Researcher: The target is a HAD family phosphatase from Coriobacteriales; the sequence may be one domain of it.
Target sequence: MRPETIEAVCFDFDGTLADTEPLGIELDLEAYRSLGLDVPLEEAHTVCGTDGKASVEAILANHGRPDLTAENFEARRRPSSQIYRSMDIAVFPGAFECVRSLRAAGVKCAVVSTTAACDLAYGLSRIGAMDCFDAMVGGDMVERRKPAPDPYLLALSFLGVDASHAIAVDDSPVGIASAKAAGLHVVAFTGSQIRQDTSAADETLAAWPLDLGL
Starting minibinder, our first template: MDEDFEEDLKFLEGFAKMLKKYIEEGNVDKEIILKLFKKFADSILDSIASKSDPDYVEEFKKEAKKLAKELL

In silico complex, binder last:
């Protein structure tokens, strides 16, 4: 199942290394309040891992505003770039210690995100982790985003490592599909509060560190 | 320039160093690297849109062009 030789690990950021989903929910709740809506936290969480437009419009309709669109909502919402540029990012315990330990053992490490490269770089710098990775792939660096294999393929290209010698860690169905399509062995991180379908992954990880026997 | 300019430039310089490493390893085409660098620089400029000081924007563009030439 795992590669005989592991030369690289490619990590998703949001929901895998950093617990950023609560910050996105904060921005959502702010936007709802600016529209005069008091949306319960549990209902706001229902957008996690879903088609964001449809889920937001369903919430708006449930609260007596079927006249409002996802575009109306987005106009009231602070941009997600604020998560990375100014908000207090919580990291999953042990995650970056694991990345650093793998690199110290000679394993190349990449971060692979749907987040724009600039925002990702700002976020990594602010949490002191910019130097943890040999490669960084943001969503605006590829023609096709997750679930297409493009982000993981670009990371492997930067690292100079064949997919058969690499592992991906991701928490989402689209990220798992992306890494599988790129030919990587996939570990699904399940340690966040968000329940997601991880059945396509080769194995799961409930808490850091990822133990590769090195 | 002020402290914010220095921080924005540090991010750009760090990205350029990362991209230069990829060129040195021979893994990617230089033309692709320059396009990625330009996208990154433009993203920083977009993020500072609320800072409409023309001198700030012009100086950042000068430094970005200088770094882009160094990638070649």
């Amino acid at each position: 199942m795992r590669p005989e030789t592991i030369e690289a690990v490619c990590f998703d950021f949001d929901g895998t290394l950093a617990d950023t989903e609560p910050l996105g929910i904060e921005l959502d709740l702010e936007a709802y309040r600016s529209l005069g809506l008091d949306v319960p936290l549990e209902e706001a969480h229902t957008v996690c891992g879903t088609d964001g437009k449809a889920s937001v419009e369903a919430i708006l309709a449930n609260h007596g505003r079927p006249d409002l669109t996802a575009e109306n909502f987005e106009a009231r919402r602070r941009p997600s770039s604020q998560i990375y540029r100014s908000m207090d990012i919580a990291v999953f315990p042990g995650a970056f210690e694991c990345v650093r330990s793998l690199r110290a053992a000679g394993v190349k490490c990449a971060v692979v995100s749907t987040t724009a490269a600039c925002d990702l770089a700002y976020g990594l710098s602010r949490i002191g982790a910019m130097d943890c990775f040999d490669a960084m792939v943001g969503g605006d660096m590829v023609e096709r985003r997750k679930p297409a294999p493009d982000p993981y393929l670009l990371a492997l290209s930067f690292l100079g490592v064949d997919a058969s010698h690499a592992i991906a860690v991701d928490d989402s169905p689209v990220g798992i599909a992306s890494a599988k399509a790129a030919g990587l062995h996939v570990v699904a991180f399940t340690g966040s509060q968000i329940r997601q379908d991880t059945s396509a992954a080769d194995e799961t990880l409930a808490a850091w560190p990822l133990d590769l026997g090195l | 320039m002020d402290e914010d300019f220095e921080e924005d430039l540090k991010f750009l310089e760090g990205f350029a160093k990362m991209l230069k490493k990829y060129i040195e390893e021979g893994n990617v085409d230089k033309e692709i690297i320059l396009k990625l660098f330009k996208k990154f620089a433009d993203s920083i400029l977009d993020s500072i849109a609320s800072k409409s000081d023309p001198d700030y924007v012009e100086e950042f563009k000068k430094e970005a062009k200088k770094l882009a030439k160094e990638l070649l």
Every pose and every binding verdict here is computed by structure prediction; none of it is measured.

Round 1 pairs two mutations in the binder's second helix: isoleucine in place of Leu36 and methionine in place of Phe40. What did the old residues touch, and what happens?

Modeller: The template's predicted pose is too uncertain to say what either residue touches. The double mutant is predicted to bind about as well as the template, which stays as it is. Its own pose is no clearer. Both swaps trade one oily side chain for another, which may be why so little changes.

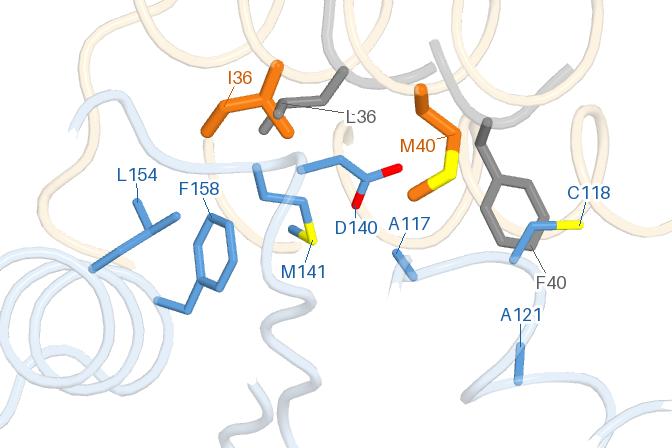
Close-up of isoleucine in place of Leu36 and methionine in place of Phe40, old side chains gray and new ones orange, with target residues including Ala117, Cys118, Ala121, Met141 and Phe158 in blue. Each close-up shows one of several predicted models, with close polar atoms joined by dashes; only those that persist from model to model count as bonds in the text.

Researcher: Round 2 stays in helix 2, with arginine in place of Lys39 and glutamine in place of Ser47. The old contacts are still unknown. Does this pair matter?

Modeller: No real change is predicted, so neither mutation is carried forward. The pose remains unreliable, and no new contacts can be named. The chemistry is conservative: position 39 keeps its positive charge and position 47 stays polar.

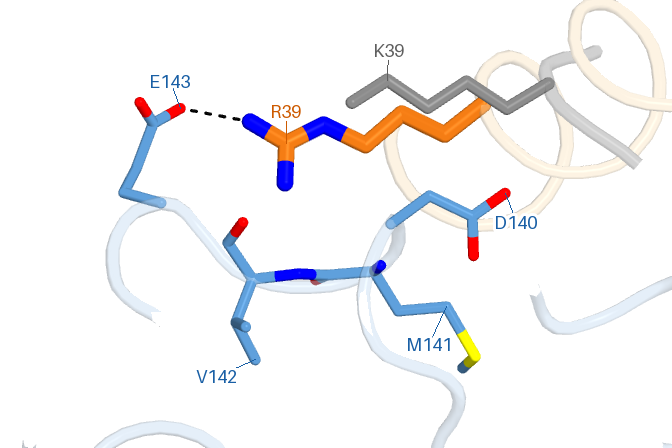
Close-up of arginine in place of Lys39, with the target's Asp140, Met141, Val142 and Glu143.

Researcher: Round 3 moves to the end of helix 1 and the loop after it: leucine in place of Tyr22, valine in place of Asn27. Again, nothing certain is known of what the old pair touches. How does it fare?

Modeller: This one is predicted to bind worse, and the template stands. There is still no trustworthy pose to read. Both mutations remove polar groups, which may hurt in this template, but the round can't say which of the two matters.

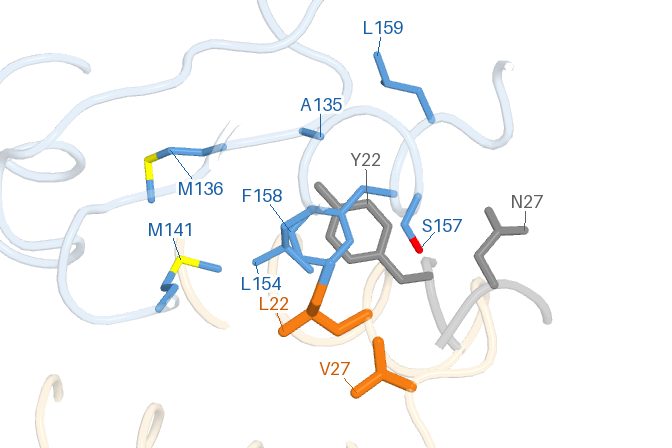
Close-up of leucine in place of Tyr22 and valine in place of Asn27, with target residues including Ala135, Met136, Ser157 and Phe158.

Researcher: Round 4 returns to Tyr22 in helix 1, now with aspartate in its place, and puts alanine in place of Ser47 in helix 2. The template's contacts are as unclear as before. Better or worse?

Modeller: Worse, by the prediction, so the template is kept. The contacts can't explain it, because the pose is uncertain here too. A negative charge replacing an aromatic ring at position 22 is one plausible cause, though alanine at 47 could share the blame.

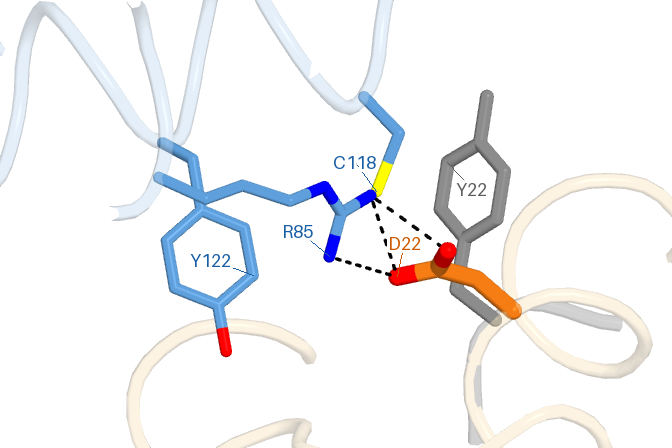
Close-up of aspartate in place of Tyr22, the old binder laid onto the new pose, with the target's Arg85, Cys118 and Tyr122.

Researcher: Round 5 makes two drastic swaps: arginine in place of Phe11 in helix 1, and aspartate in place of Lys39 in helix 2. With no dependable contacts for either old residue, what comes out?

Modeller: The pair is predicted to bind about the same as the template, which is unchanged. That is surprising for a lost ring and a reversed charge. No clear pose emerges, so nothing in the contacts accounts for it.

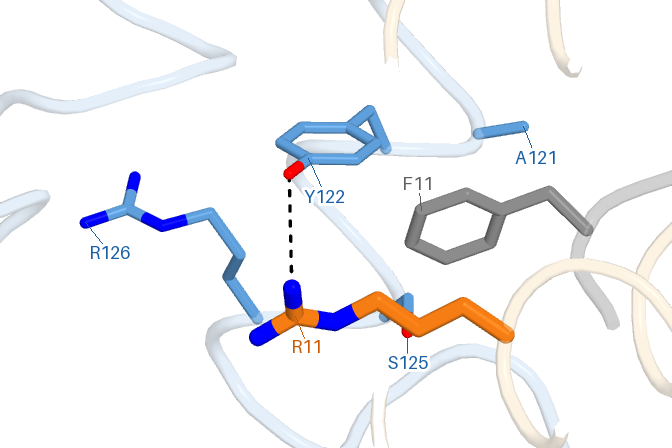
Close-up of arginine in place of Phe11, with the target's Ala121, Tyr122, Ser125 and Arg126.

Researcher: Round 6 tries serine in place of Phe11, together with glycine in place of Ser43 in helix 2. The old contacts are no better defined. Does position 11 react this time?

Modeller: Not visibly. Predicted binding is level with the template, neither mutation is kept, and the pose is still unresolved. Phe11 has now been lost twice at no clear cost, which hints that its ring does little in this template, although a partner mutation could be masking an effect.

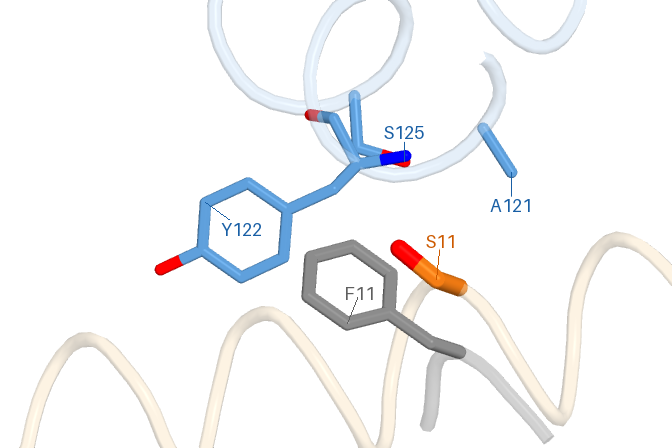
Close-up of serine in place of Phe11, with the target's Ala121, Tyr122 and Ser125.

Researcher: In round 7, arginine goes in place of Tyr22 and glutamine in place of Asn27. These are the helix 1 and loop positions from round 3, with contacts still unknown. What is the verdict?

Modeller: The mutant is predicted to bind worse, and the template stays. No reliable contacts appear. Aspartate at 22 also came with a drop, so a charge of either sign may suit that position poorly here. Each of those rounds carried a second mutation, so this remains a suspicion.

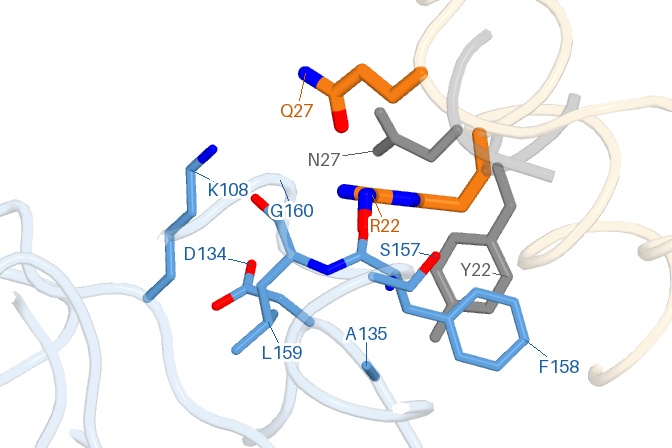
Close-up of arginine in place of Tyr22 and glutamine in place of Asn27, with target residues including Lys108, Asp134, Ser157 and Phe158.

Researcher: Round 8 has isoleucine in place of Val28, in the loop, and glutamate in place of Leu36, in helix 2. Neither old residue has a contact we can trust. Where does it land?

Modeller: Below the template, which is retained: this pair is predicted to bind worse. The pose gives no explanation. Glutamate at 36 is the larger chemical change, a charge replacing an oily side chain, and isoleucine at that position made no real difference in round 1. Still, the two mutations aren't separated.

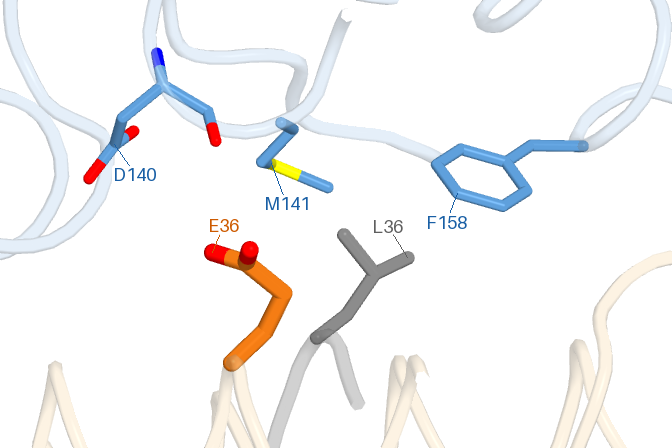
Close-up of glutamate in place of Leu36, with the target's Asp140, Met141 and Phe158.

Researcher: Round 9 puts histidine in place of Phe15 in helix 1 and leucine in place of Lys39 in helix 2. The template's contacts remain unclear. And the outcome?

Modeller: It is predicted to bind worse, so the template carries on unaltered. No contacts can be read with confidence. Histidine is more polar than phenylalanine, and leucine gives up a charge; either could be responsible.

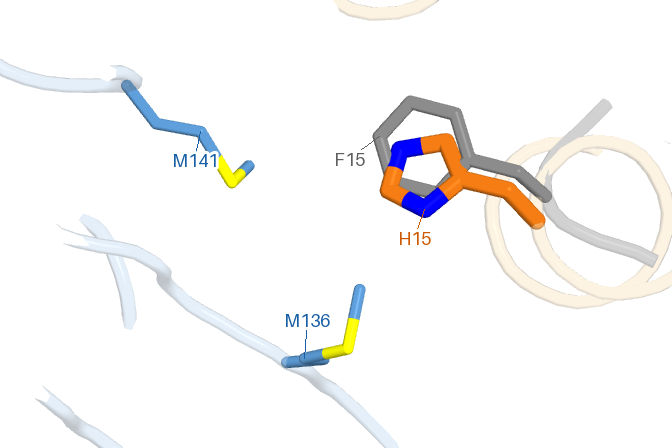
Close-up of histidine in place of Phe15, with the target's Met136 and Met141.

Researcher: Round 10 combines valine in place of Phe11 in helix 1 with serine in place of Ile44 in helix 2. As before, we can't say what the old residues touch. What does this do?

Modeller: It is predicted to bind far better, and both mutations enter the template. The pose also becomes confident. Val11 rests against the target's Ala121 and Tyr122, while Ser44 makes only a slight contact with Cys118. Smaller side chains may let the helices fit more closely, but serine at 11 brought no gain in round 6, so trimming that position isn't enough by itself. The pair can't be split.

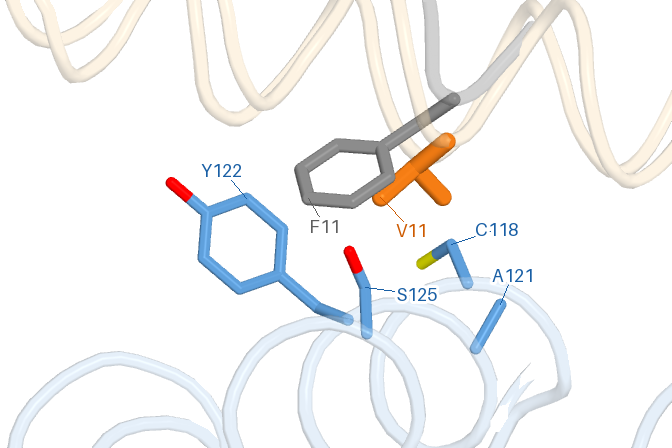
Close-up of valine in place of Phe11, with the target's Cys118, Ala121, Tyr122 and Ser125.

Researcher: Now we can read contacts. Round 11 puts tyrosine in place of Met18 and valine in place of Tyr22, both in helix 1. Met18 lies against the target's Phe133, Ala135 and Met136. Tyr22 hydrogen-bonds to the backbone of Asp134 and Met136 and touches Ala135 and Phe158. Is that a good trade?

Modeller: Yes, as modelled: the new design is predicted to bind better, and both mutations are carried forward. Tyr18 hydrogen-bonds to the backbone of the target's Met130 and lies against Met130, Phe133, Asp134, Ala135 and Met136. Val22 keeps only Phe158. Tyrosine's wider contact may make up for what position 22 gives up. Since leucine at 22 came with a drop in round 3, valine's success may depend on Tyr18 or on the newer template.

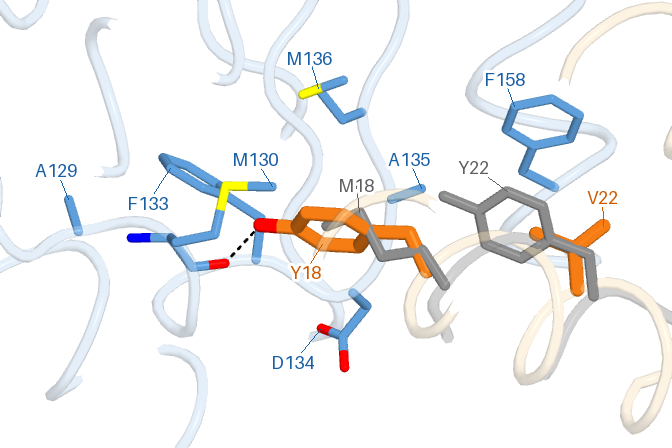
Close-up of tyrosine in place of Met18 and valine in place of Tyr22, with target residues including Met130, Phe133, Asp134, Met136 and Phe158.

Researcher: Round 12 tests phenylalanine in place of Tyr18, along with tyrosine in place of Lys39 in helix 2. Tyr18 has the contacts you just described; Lys39 hydrogen-bonds to the backbone of the target's Asp140 and lies against that residue. What follows?

Modeller: The double mutant is predicted to bind worse, and the template holds. Phe18 touches Ala135, Met136 and Phe158 but has no hydrogen bond to Met130. Tyr39 still lies against Asp140, without the hydrogen bond. Losing two polar links probably contributes, in shares we can't assign.

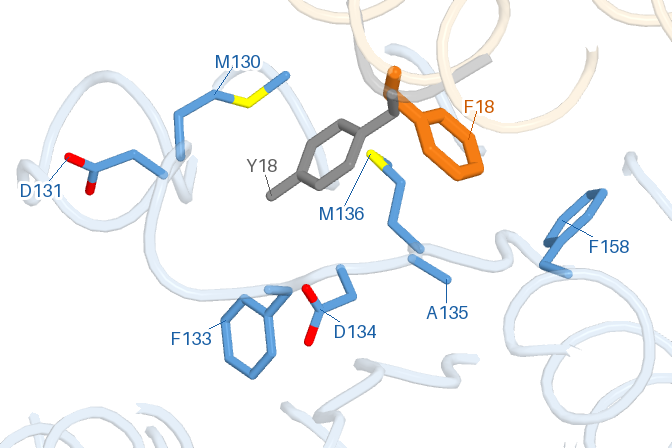
Close-up of phenylalanine in place of Tyr18, with target residues including Met130, Phe133, Asp134, Met136 and Phe158.

Researcher: Round 13 places isoleucine in place of Glu7, early in helix 1, and glutamine in place of Val28 in the loop. Glu7 hydrogen-bonds to the target's Ser125 and rests on Tyr122; Val28 sits against Ser157 and Phe158. How does that play out?

Modeller: Badly: it is predicted to bind far worse, and neither mutation is kept. Ile7 still meets Tyr122 but loses Ser125. Gln28 gains a hydrogen bond to Ser157 and stays near Phe158. Elsewhere, the binder's Asp8 swaps its salt bridge with the target's Arg85 for contact and a hydrogen bond with Tyr122, Asp4 loses a backbone hydrogen bond to Tyr122, and Leu36 leaves Phe158. Losing Glu7's polar link may be part of it, but the size of the fall isn't fully explained.

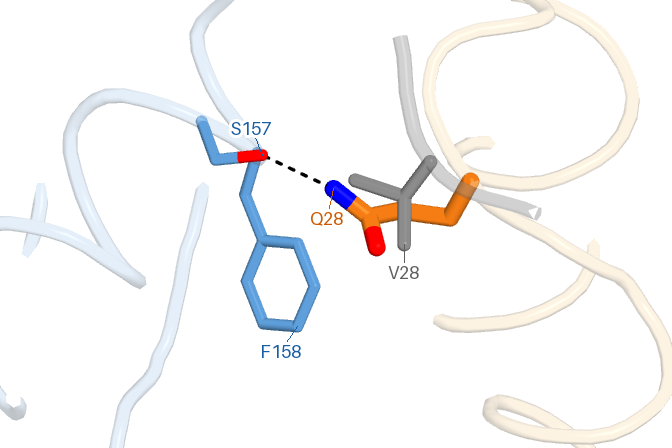
Close-up of glutamine in place of Val28, with the target's Ser157 and Phe158.

Researcher: Round 14 tries asparagine in place of Tyr18 in helix 1 and leucine in place of Ser44 in helix 2. Tyr18 has its broad contact and the hydrogen bond to Met130's backbone; Ser44 only grazes Cys118. Does the template survive?

Modeller: It does, though only because the mutant is no improvement: the two are predicted to bind about equally well. Asn18 hydrogen-bonds to the backbone of the target's Phe133 and Asp134 and touches Met136. Leu44 lies against Cys118 and Tyr122. The binder's Asn27 gains a backbone-to-backbone hydrogen bond with Ser157. Asp4 and Asp8 lose the same links as in round 13, so those losses alone don't explain that fall. Here, new polar and oily contacts may offset what Tyr18 gave.

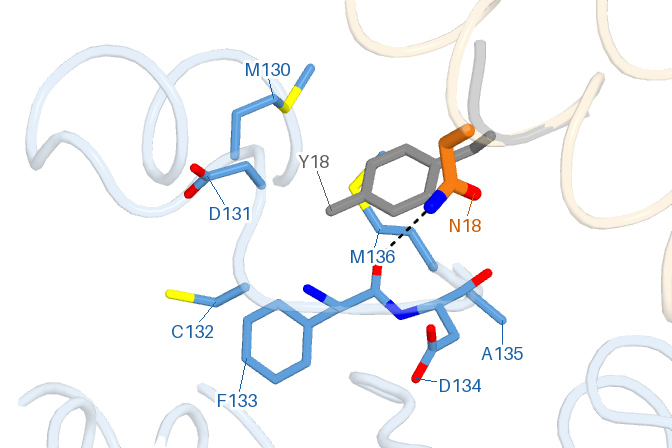
Close-up of asparagine in place of Tyr18, with target residues including Met130, Phe133, Asp134 and Met136.

Researcher: Round 15 changes two helix 2 residues: leucine in place of Phe40 and threonine in place of Ser44. Phe40 lies against the target's Ala117, Cys118 and Ala121, and Ser44 has its slight touch on Cys118. What is the result?

Modeller: The pair is predicted to bind far worse, and the template is unchanged. The pose loses its confidence, so no new contacts can be given. Leucine lacks phenylalanine's aromatic ring, which may matter against that helix. Methionine at 40 was harmless in round 1, but in a template whose pose was itself unclear.

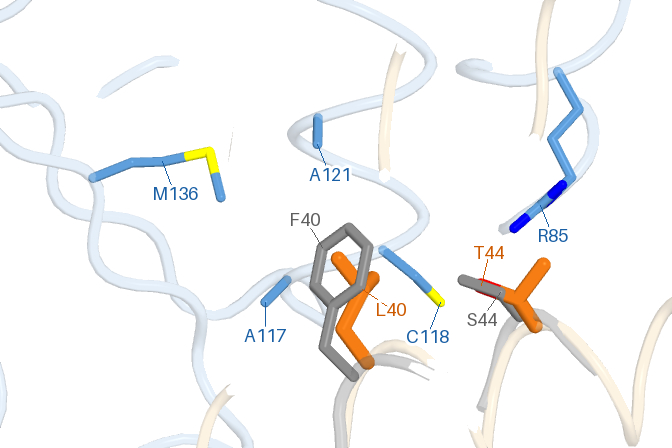
Close-up of leucine in place of Phe40 and threonine in place of Ser44, laid onto the earlier design's pose, with the target's Arg85, Ala117, Cys118, Ala121 and Met136.

Researcher: So which design finishes as the best, and what does it carry?

Modeller: The round 11 design, with Val11, Tyr18, Val22 and Ser44. It is predicted to bind far better than the start, in a confident pose.
Final sequence: MDEDFEEDLKVLEGFAKYLKKVIEEGNVDKEIILKLFKKFADSSLDSIASKSDPDYVEEFKKEAKKLAKELL

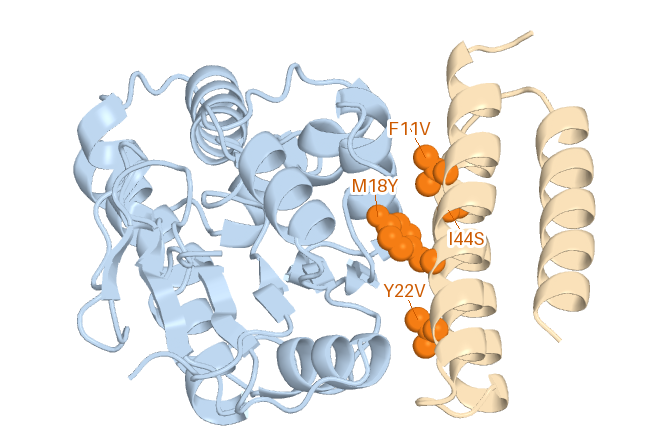
The whole final complex, target pale blue and binder pale orange, with the side chains that differ from the start as orange spheres.

Researcher: What does this target want from a binder, then?

Modeller: The predictions favor two helices with an oily core and a polar rim. In the core, Val11 meets the target's Ala121 and Tyr122, Phe15 meets Met136 and Met141, Val22 and Val28 meet Phe158, Leu36 meets Met141 and Phe158, and Phe40 covers Ala117, Cys118 and Ala121. Keep these oily, and keep position 40 aromatic in this template. Avoid charge at 22 and 36, and polar swaps at 15 and 28, though each warning comes from paired mutations.

Position 18 favors a side chain that reaches the target's backbone around Met130 to Asp134: tyrosine does, asparagine holds level alongside Leu44, and phenylalanine comes with a loss. Position 44 tolerates serine, or leucine alongside Asn18.

On the rim, Glu7 bonds to Ser125, Asp8 pairs with Arg85, Glu25 pairs with Lys108, Lys39 reaches Asp140's backbone, and Ser47 bonds to Arg85. Acidic residues facing the target's arginines and lysine make sense, although Asp8 and Glu25 were never mutated. Lys39's case is mixed: arginine and aspartate made no clear difference in the early template, while leucine and tyrosine came with losses. One blemish remains: the binder's Lys21 sits close to the target's Arg103, like charge near like, so a neutral or acidic residue there is a reasonable, untested idea.